Biochemist: This site mixes oily side chains with acids and bases on a largely helical surface. How does a binder cover the hydrophobic parts without stranding a charge away from water? The target is a SiaC family regulatory phosphoprotein domain-containing protein from Persicobacteraceae, possibly a single domain of it, and the binder is a nanobody.

Target sequence: MNDFYLKATAKTPEVRFESESGNFLFEGRSILENSVDFYKPLNEWLDSFLEVPTPKIHMDVKFEYFNTSSSKCLVEILRKLEKAHMSGKTKVHVDWYYEEEDEDMLDSGEDFRQIVNFPVQLCMMDDNY

Starting nanobody: QVQLVESGGGLVQAGGSLRLSCAASGSISDFLYIGWYRQAPGKQRELVAVIGSGGGTFYADSVEGRSTISSDNAKNTVYLQLSSLKPEDTAVYYCNALRPAPDDSGILLVYWGQGTQVTVSS

Folding the sequences together gives this model.
């Protein structure tokens, strides 16, 4: 199957889900008032991919900002990955990126780490290196 | 602040059944997901089952086929029926809920109960 790719805009993230590698990326901002329509084709792609997934899935979540509509969509995506992981079809790992000053993004990552059955690594983005 | 209170745990023989209840102090229709996790001694907390506000359910493979999650919105309560219990089901069972923050901040509010012990004897 083909890769799923969307170029970033001011209000929507870059999305890159690679079907052969299982490397997944969200990067940028997700601030559409109605995010359901934006994420619908990704969910459809993901449903097909997860019928016979790669042995491993590695997802990088690099949101600078996202709204509540997008948070709900992200939870749905993570639950699909969790089901595949728990079934043994694949092994999922998520790197959750946050800026040092962004306590809300860090707290969200910590909460997800506690409630999903796959590893979530919290990755601080440090401009000072 | 939302409180989650579990009940229905206890000692049961292998092959038996239990029904766990999670009573919420607020409307459960406001949550994105509500459900159950468990933690056995020395192990990580793991998902058991969740039910979404639209009624969609999700089960861990370890309990699929022998568990049912359901909700009663009038009582603000979520139930987990476990059957064909095995000694490996022995754990503290925690209720968990995800609620979107009422603003547009993207924040999800996470709530945990105090847990109820389930012990399955052979």

Structural biologist: The structures and the changes in binding are all computed, and none has been tested by experiment. Numbering runs sequentially along each chain rather than following an antibody scheme. Each mutant is compared with the template, meaning the best design so far.

Biochemist: The first mutant combines p.Phe58His in CDR2 with p.Leu98Ile in CDR3. Phe58 rests against the target's Lys83, and Leu98 against its Ile115. Is the pair predicted to hurt or help binding?

Structural biologist: It helps, in the model, and both mutations enter the template. His58 touches the target's Arg79 as well as Lys83, while Ile98 stays on Ile115. A polar ring may suit that charged patch better, but neither mutation can be credited separately.

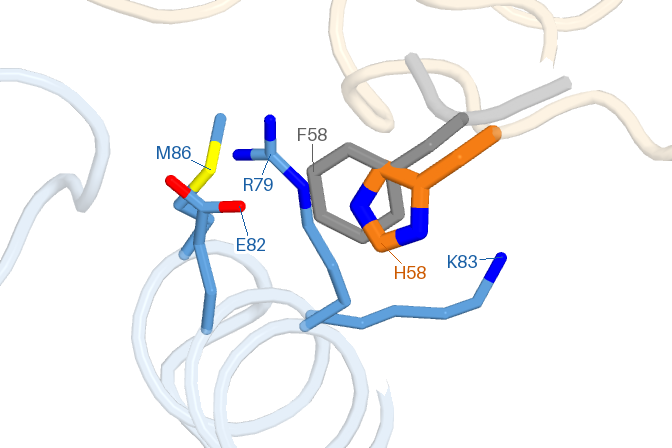
The p.Phe58His site with target Arg79, Glu82, Lys83 and Met86; close-ups show old side chains in gray, new ones in orange and target residues in blue. Only one of the repeated predictions is pictured each time, with dashes for its possible hydrogen bonds; some don't hold up in repeat predictions, and the text doesn't count them.

Biochemist: Leu108 in CDR3 lies against the target's Phe112. Is predicted binding lower or higher after p.Leu108Ile?

Structural biologist: Higher, so Ile108 is carried forward. It keeps Phe112 and adds the target's Ser71. The binder's Asp103 gains a backbone hydrogen bond to target Thr68, though its Leu32 leaves target Val75. Branching nearer the backbone may seat the loop better.

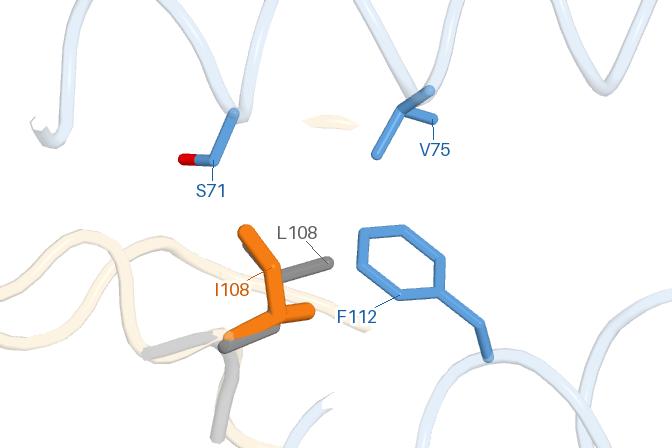
The p.Leu108Ile site with target Ser71, Val75 and Phe112.

Biochemist: In CDR3, Asp104 hydrogen-bonds to the backbone of target Thr68, and Ser105 only grazes target Phe66 and Thr68. Would you expect p.Asp104Ile with p.Ser105Tyr to be a help, a hindrance or neither?

Structural biologist: A major hindrance, as predicted, with no reliable binding arrangement emerging. Isoleucine cannot make the aspartate's hydrogen bond and tyrosine adds bulk, so either could be responsible.

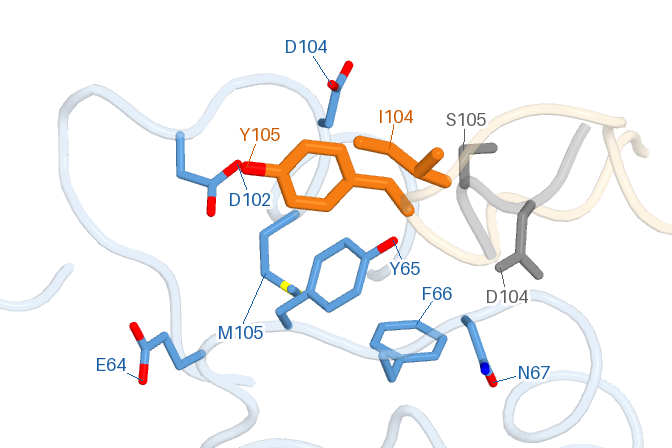
The p.Asp104Ile and p.Ser105Tyr sites with target residues including Tyr65, Phe66 and Asn67.

Biochemist: Gly106 in CDR3 hydrogen-bonds through its backbone to target Thr68. Tell me whether p.Gly106Glu gains or loses predicted affinity.

Structural biologist: It is predicted to lose a great deal, and its position on the target becomes uncertain. Glycine lets a backbone approach closely and bend in unusual ways, and a side chain probably interferes.

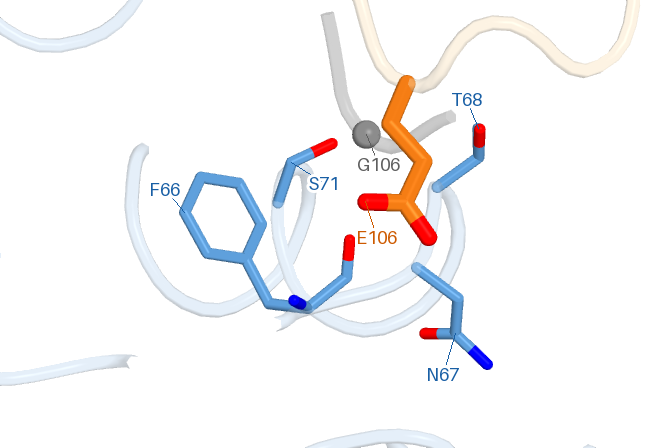
The p.Gly106Glu mutant overlaid on the template's pose, with target Phe66, Asn67, Thr68 and Ser71.

Biochemist: Tyr33 in CDR1 leans on the target's Val75 and Arg79. Following p.Tyr33Lys, how does modelled binding compare with the template's?

Structural biologist: It comes out far worse, with no dependable complex to inspect. Lysine would put a positive charge beside Arg79, so repulsion is a plausible cause.

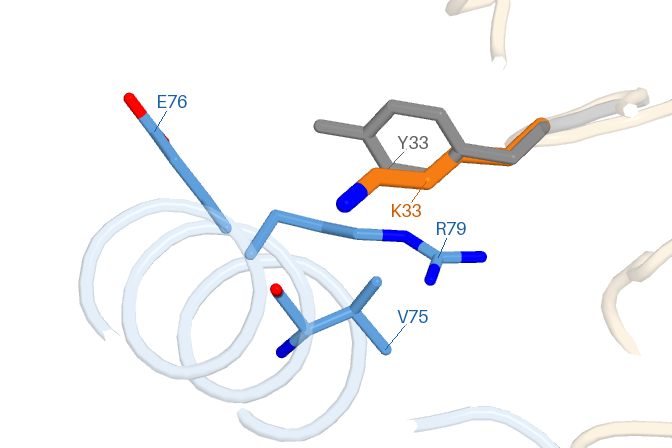
The p.Tyr33Lys mutant overlaid on the template's pose, with target Val75, Glu76 and Arg79.

Biochemist: Val110 in CDR3 contacts the target's Asp111 and Ile115. Claim: p.Val110Tyr and the template are predicted to bind about equally. True or false?

Structural biologist: False; predicted binding is much worse, and the model cannot place the nanobody convincingly. A large, rigid ring probably overfills the space against that helix.

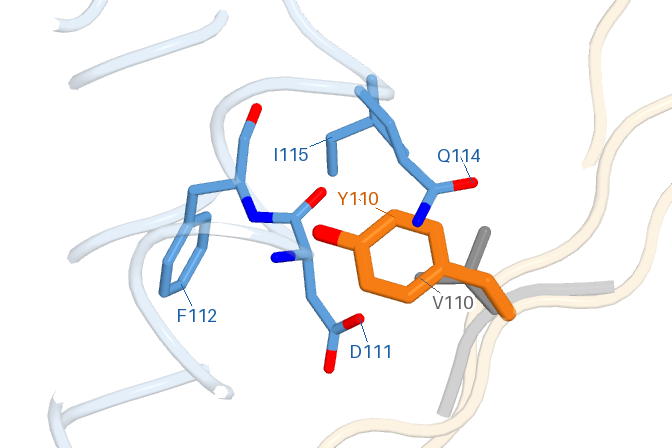
The p.Val110Tyr mutant overlaid on the template's pose, with target Asp111, Phe112, Gln114 and Ile115.

Biochemist: Back to the binder's Asp104 and its hydrogen bond to the backbone of target Thr68. Does p.Asp104Tyr hurt or help in the model?

Structural biologist: It hurts predicted binding badly. Tyr104 merely brushes target Tyr65, Asn67 and Thr68. The binder's Asp103 also loses its bond to Thr68, and its Pro100 leaves target Lys72, although its Ile107 gains contact with the target's own Asp104. Replacing the short polar side chain seems to unsettle the surrounding loop.

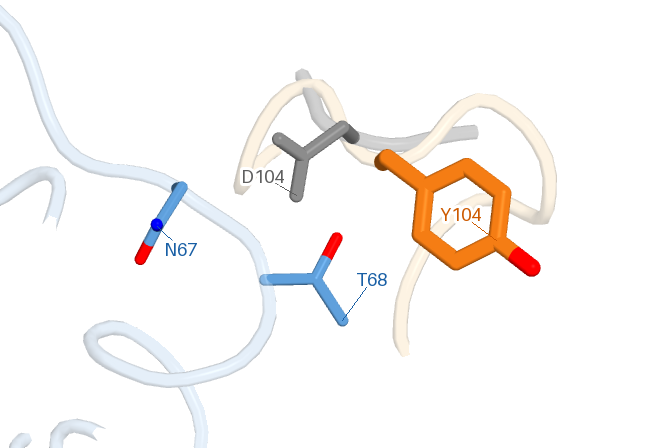
The p.Asp104Tyr site with target Asn67 and Thr68.

Biochemist: Now p.Ser105Tyr alone, replacing the serine that skims target Phe66 and Thr68. Is computed binding lower or higher?

Structural biologist: Lower. Tyr105 does settle against the target's Tyr65 and Asp104, and the binder's Gly106 gains a backbone-to-backbone hydrogen bond with target Phe66. But the binder's Asp104 and Gly106 both lose their bonds to Thr68. The loop apparently accommodates the ring at a cost that new contacts do not repay.

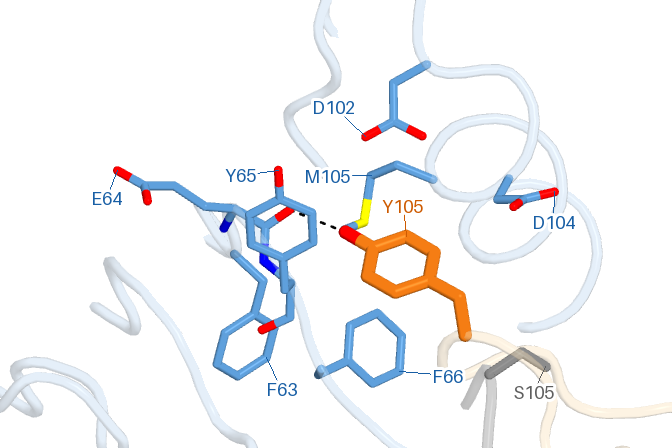
The p.Ser105Tyr site with target residues including Tyr65, Phe66 and Asp104.

Biochemist: Asp103, also in CDR3, uses its backbone to hydrogen-bond with target Thr68. What is the predicted verdict on p.Asp103Tyr: help, hindrance or neither?

Structural biologist: A hindrance, by the prediction. Tyr103 makes no consistent contact with the target. Since the lost bond comes from the backbone, the aspartate may act indirectly, by shaping the loop.

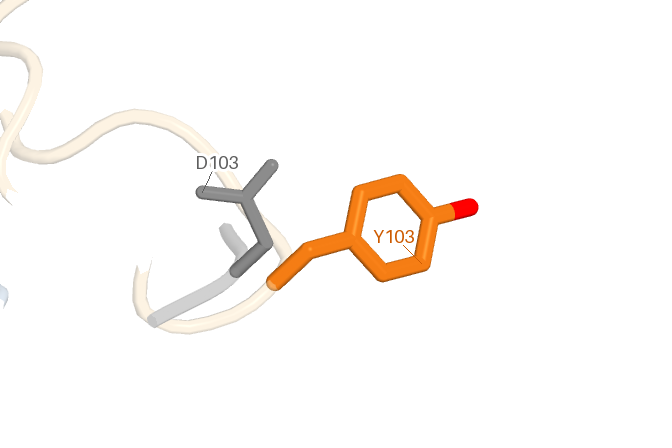
The p.Asp103Tyr site, with no target residue near enough to be drawn.

Biochemist: The template still has Val110 against target Asp111 and Ile115. Does p.Val110Ile gain or lose affinity in the model?

Structural biologist: It gains predicted affinity and becomes the template. Ile110 keeps both neighbours and reaches target Gln114. The binder's Ser105 gains a backbone hydrogen bond to target Thr68, while its Leu47 loses one to target Asn117. One extra carbon probably fills spare room while preserving valine's branching.

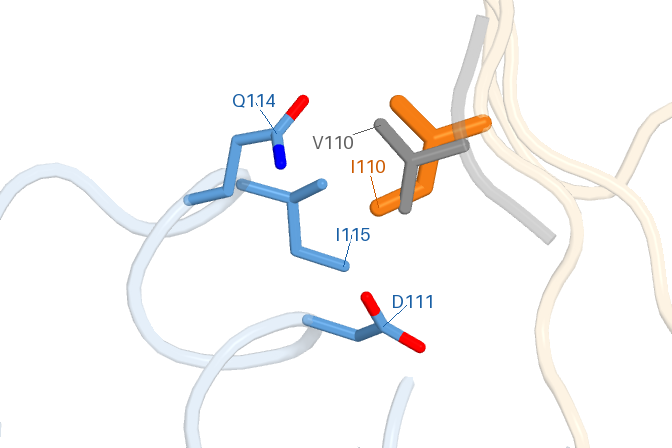
The p.Val110Ile site with target Asp111, Gln114 and Ile115.

Biochemist: His58 now hydrogen-bonds to target Glu82 and touches Lys83 and Met86, while Ile110 covers target Asp111, Gln114 and Ile115. Following p.His58Phe with p.Ile110His, how does predicted binding compare?

Structural biologist: It is far worse than the template's, and the modelled nanobody sits differently. Phe58 lands on target Glu44 and Trp45, and His110 hydrogen-bonds to target Asp37. Losing the Glu82 bond and making position 110 polar could each undermine the original fit; this mutant cannot separate them.

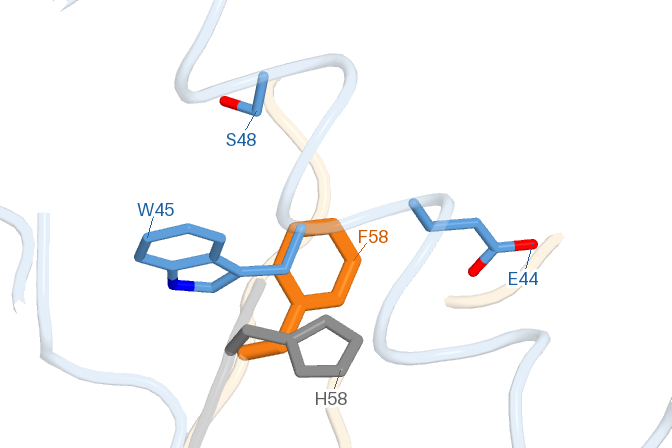
The p.His58Phe site with the template overlaid on the mutant's pose, showing target Glu44, Trp45 and Ser48.

Biochemist: In this template, Gly106 makes backbone hydrogen bonds to target Thr68 and Ser71. Claim: p.Gly106Ser leaves predicted binding about equal. True or false?

Structural biologist: False; it is predicted to bind far worse, and no trustworthy placement is found. Small, neutral serine fares as poorly as glutamate, suggesting that the trouble is having a side chain at all.

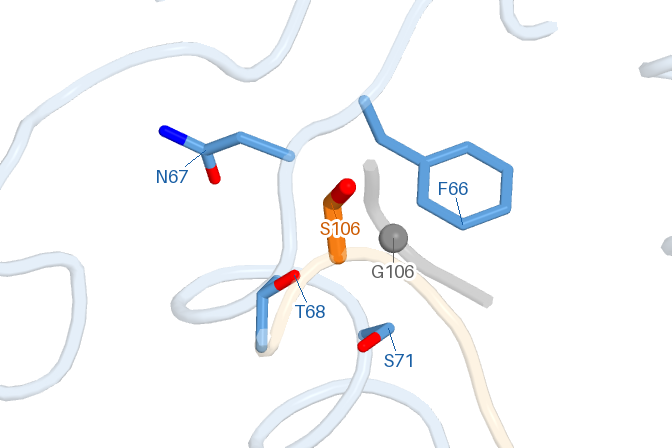
The p.Gly106Ser mutant overlaid on the template's pose, with target Phe66, Asn67, Thr68 and Ser71.

Biochemist: Pro100 in CDR3 sits against the target's Lys72. Say whether p.Pro100Leu is expected to hurt or help.

Structural biologist: It helps predicted binding, and Leu100 joins the template. It contacts target Thr68 as well as Lys72, while the binder's Ile108 trades target Ser71 and Val75 for Asp111. Leucine's longer reach probably covers more of the threonine's methyl group and the lysine's hydrocarbon stem.

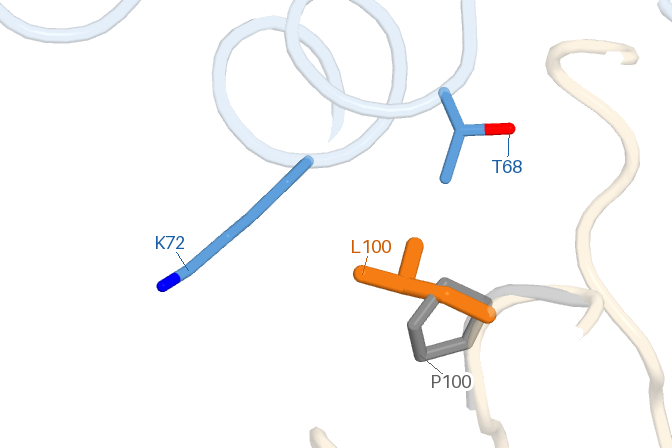
The p.Pro100Leu site with target Thr68 and Lys72.

Biochemist: Next come p.Tyr33His and p.Ile108Phe together. Tyr33 lies on target Val75 and Arg79, and Ile108 on target Asp111 and Phe112. Is modelled binding lower or higher?

Structural biologist: Much lower, without a credible model of the complex. Histidine might cover Val75 less well, or phenylalanine might crowd Phe112, but neither is isolated here.

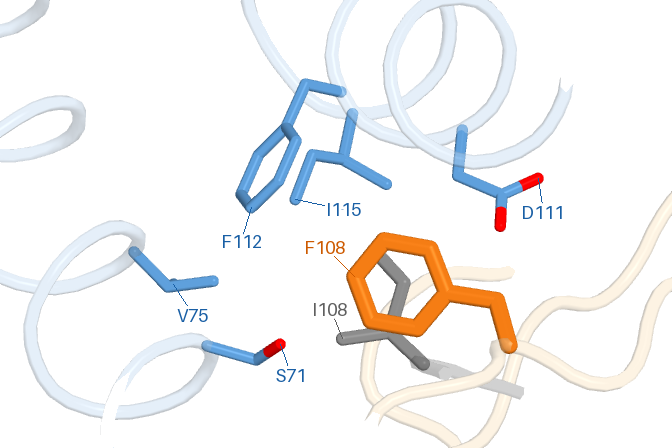
The p.Ile108Phe site with target Ser71, Val75, Asp111, Phe112 and Ile115.

Biochemist: Asp103 still has its backbone bond to target Thr68. Is p.Asp103Ser a predicted help, a hindrance or neither?

Structural biologist: The model makes it a hindrance. Ser103 keeps that bond, and the binder's Asp104 even gains one to the Thr68 backbone, so the contacts do not explain the decline. With tyrosine also unfavourable, aspartate's charge or its influence on loop shape may matter.

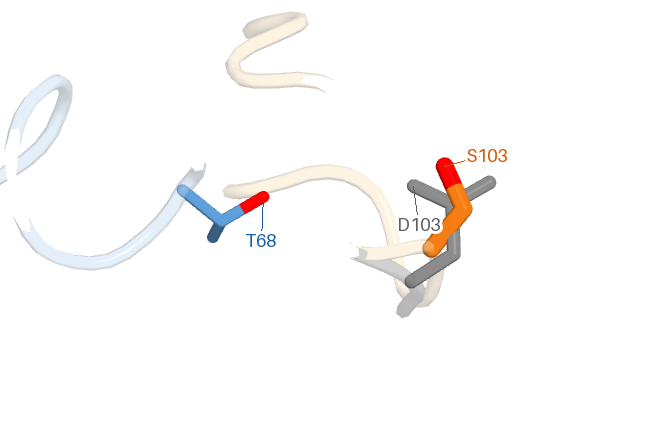
The p.Asp103Ser site with target Thr68.

Biochemist: In the present template, Ser105 has a backbone hydrogen bond to target Thr68. Tell me whether p.Ser105Tyr gains or loses predicted affinity in this setting.

Structural biologist: It loses heavily in the prediction. Tyr105 retains the backbone bond, and the binder's Asp104 adds one to Thr68, which leaves the drop unexplained by contacts. Tyrosine is disfavoured in both settings, perhaps because this turn handles bulk poorly.

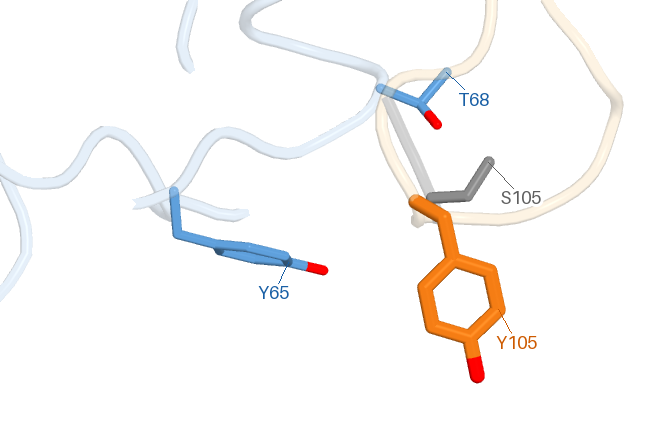
The p.Ser105Tyr site with target Tyr65 and Thr68.

Biochemist: Tyr33 remains against target Val75 and Arg79. Following p.Tyr33Glu, how does computed binding compare with the template's?

Structural biologist: Predicted binding is comparable, and the template keeps tyrosine. Glu33 gives up the ring's packing but forms a salt bridge with Arg79. Elsewhere, the binder's Glu64 pairs with target Lys83, its Tyr37 packs against target Ile115, and its Asp104 bonds to the Thr68 backbone. These gains seem to offset the lost packing, and the contrast with lysine fits a position that feels Arg79's charge.

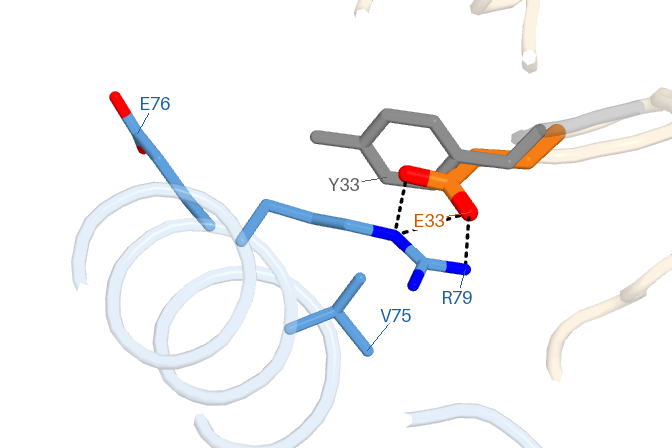
The p.Tyr33Glu site with target Val75, Glu76 and Arg79.

Biochemist: Ala101 in CDR3 hardly reaches target Thr68, and Ile110 contacts target Asp111, Gln114 and Ile115. Claim: p.Ala101Ser with p.Ile110Leu is predicted to bind about as well as the template. True or false?

Structural biologist: False; it binds worse in the model. Leu110 keeps the same neighbours. The binder's Ser101 and Asp104 gain hydrogen bonds to Thr68 while its Ser105 loses one, and its Tyr37 gains packing on Ile115. Those contacts give no clear cause, and either mutation could be responsible.

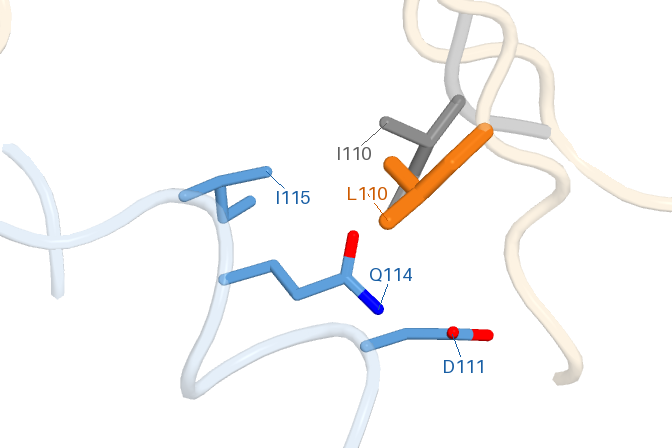
The p.Ile110Leu site with target Asp111, Gln114 and Ile115.

Biochemist: Which design comes out best overall?

Structural biologist: The one carrying p.Phe58His, p.Leu98Ile, p.Pro100Leu, p.Leu108Ile and p.Val110Ile. It is predicted to bind far better than the starting nanobody, with a confidently modelled interface.

Final nanobody: QVQLVESGGGLVQAGGSLRLSCAASGSISDFLYIGWYRQAPGKQRELVAVIGSGGGTHYADSVEGRSTISSDNAKNTVYLQLSSLKPEDTAVYYCNAIRLAPDDSGIILIYWGQGTQVTVSS

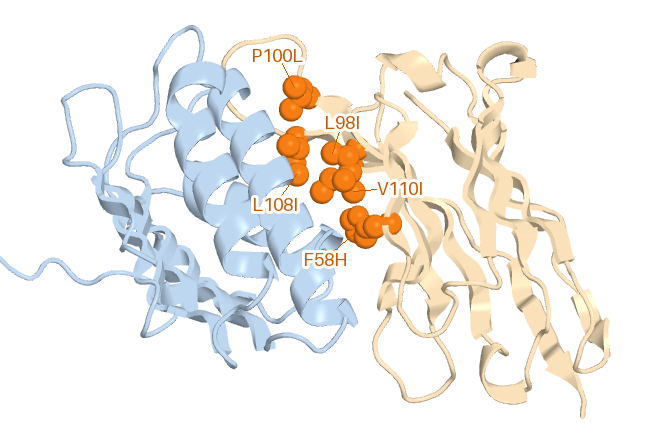
The whole final complex, with the target in pale blue, the binder in pale orange and side chains that differ from the start as orange spheres.

Biochemist: So what does this target want from a binder?

Structural biologist: The predictions favour medium-sized aliphatic side chains in CDR3: Ile108 and Ile110 against the target helix bearing Asp111, Phe112, Gln114 and Ile115, and Leu100 over target Thr68 and Lys72. Ile98 also meets Ile115, though its own benefit is unresolved. Between them, the loop's tip clasps target Thr68 and Ser71 through backbone hydrogen bonds, and does best with Asp103, Asp104, Ser105 and Gly106 intact.

Beside target Arg79, binder position 33 accepts tyrosine or glutamate, and the binder's His58 offers a hydrogen bond to target Glu82. The binder's Leu32 covers target Lys72 and Val75. Its framework contributes too, though these positions are never varied: Tyr37 bonds to target Arg79 and the Ile115 backbone, Leu47 lies on target Met86, and Trp112 meets target Gln114.

The predictions argue against lysine at binder position 33, tyrosine at 103 through 105 or at 110, and side chains at 106, even one as small as serine. They favour modest changes in hydrophobic shape that leave the loop's grip on Thr68 undisturbed.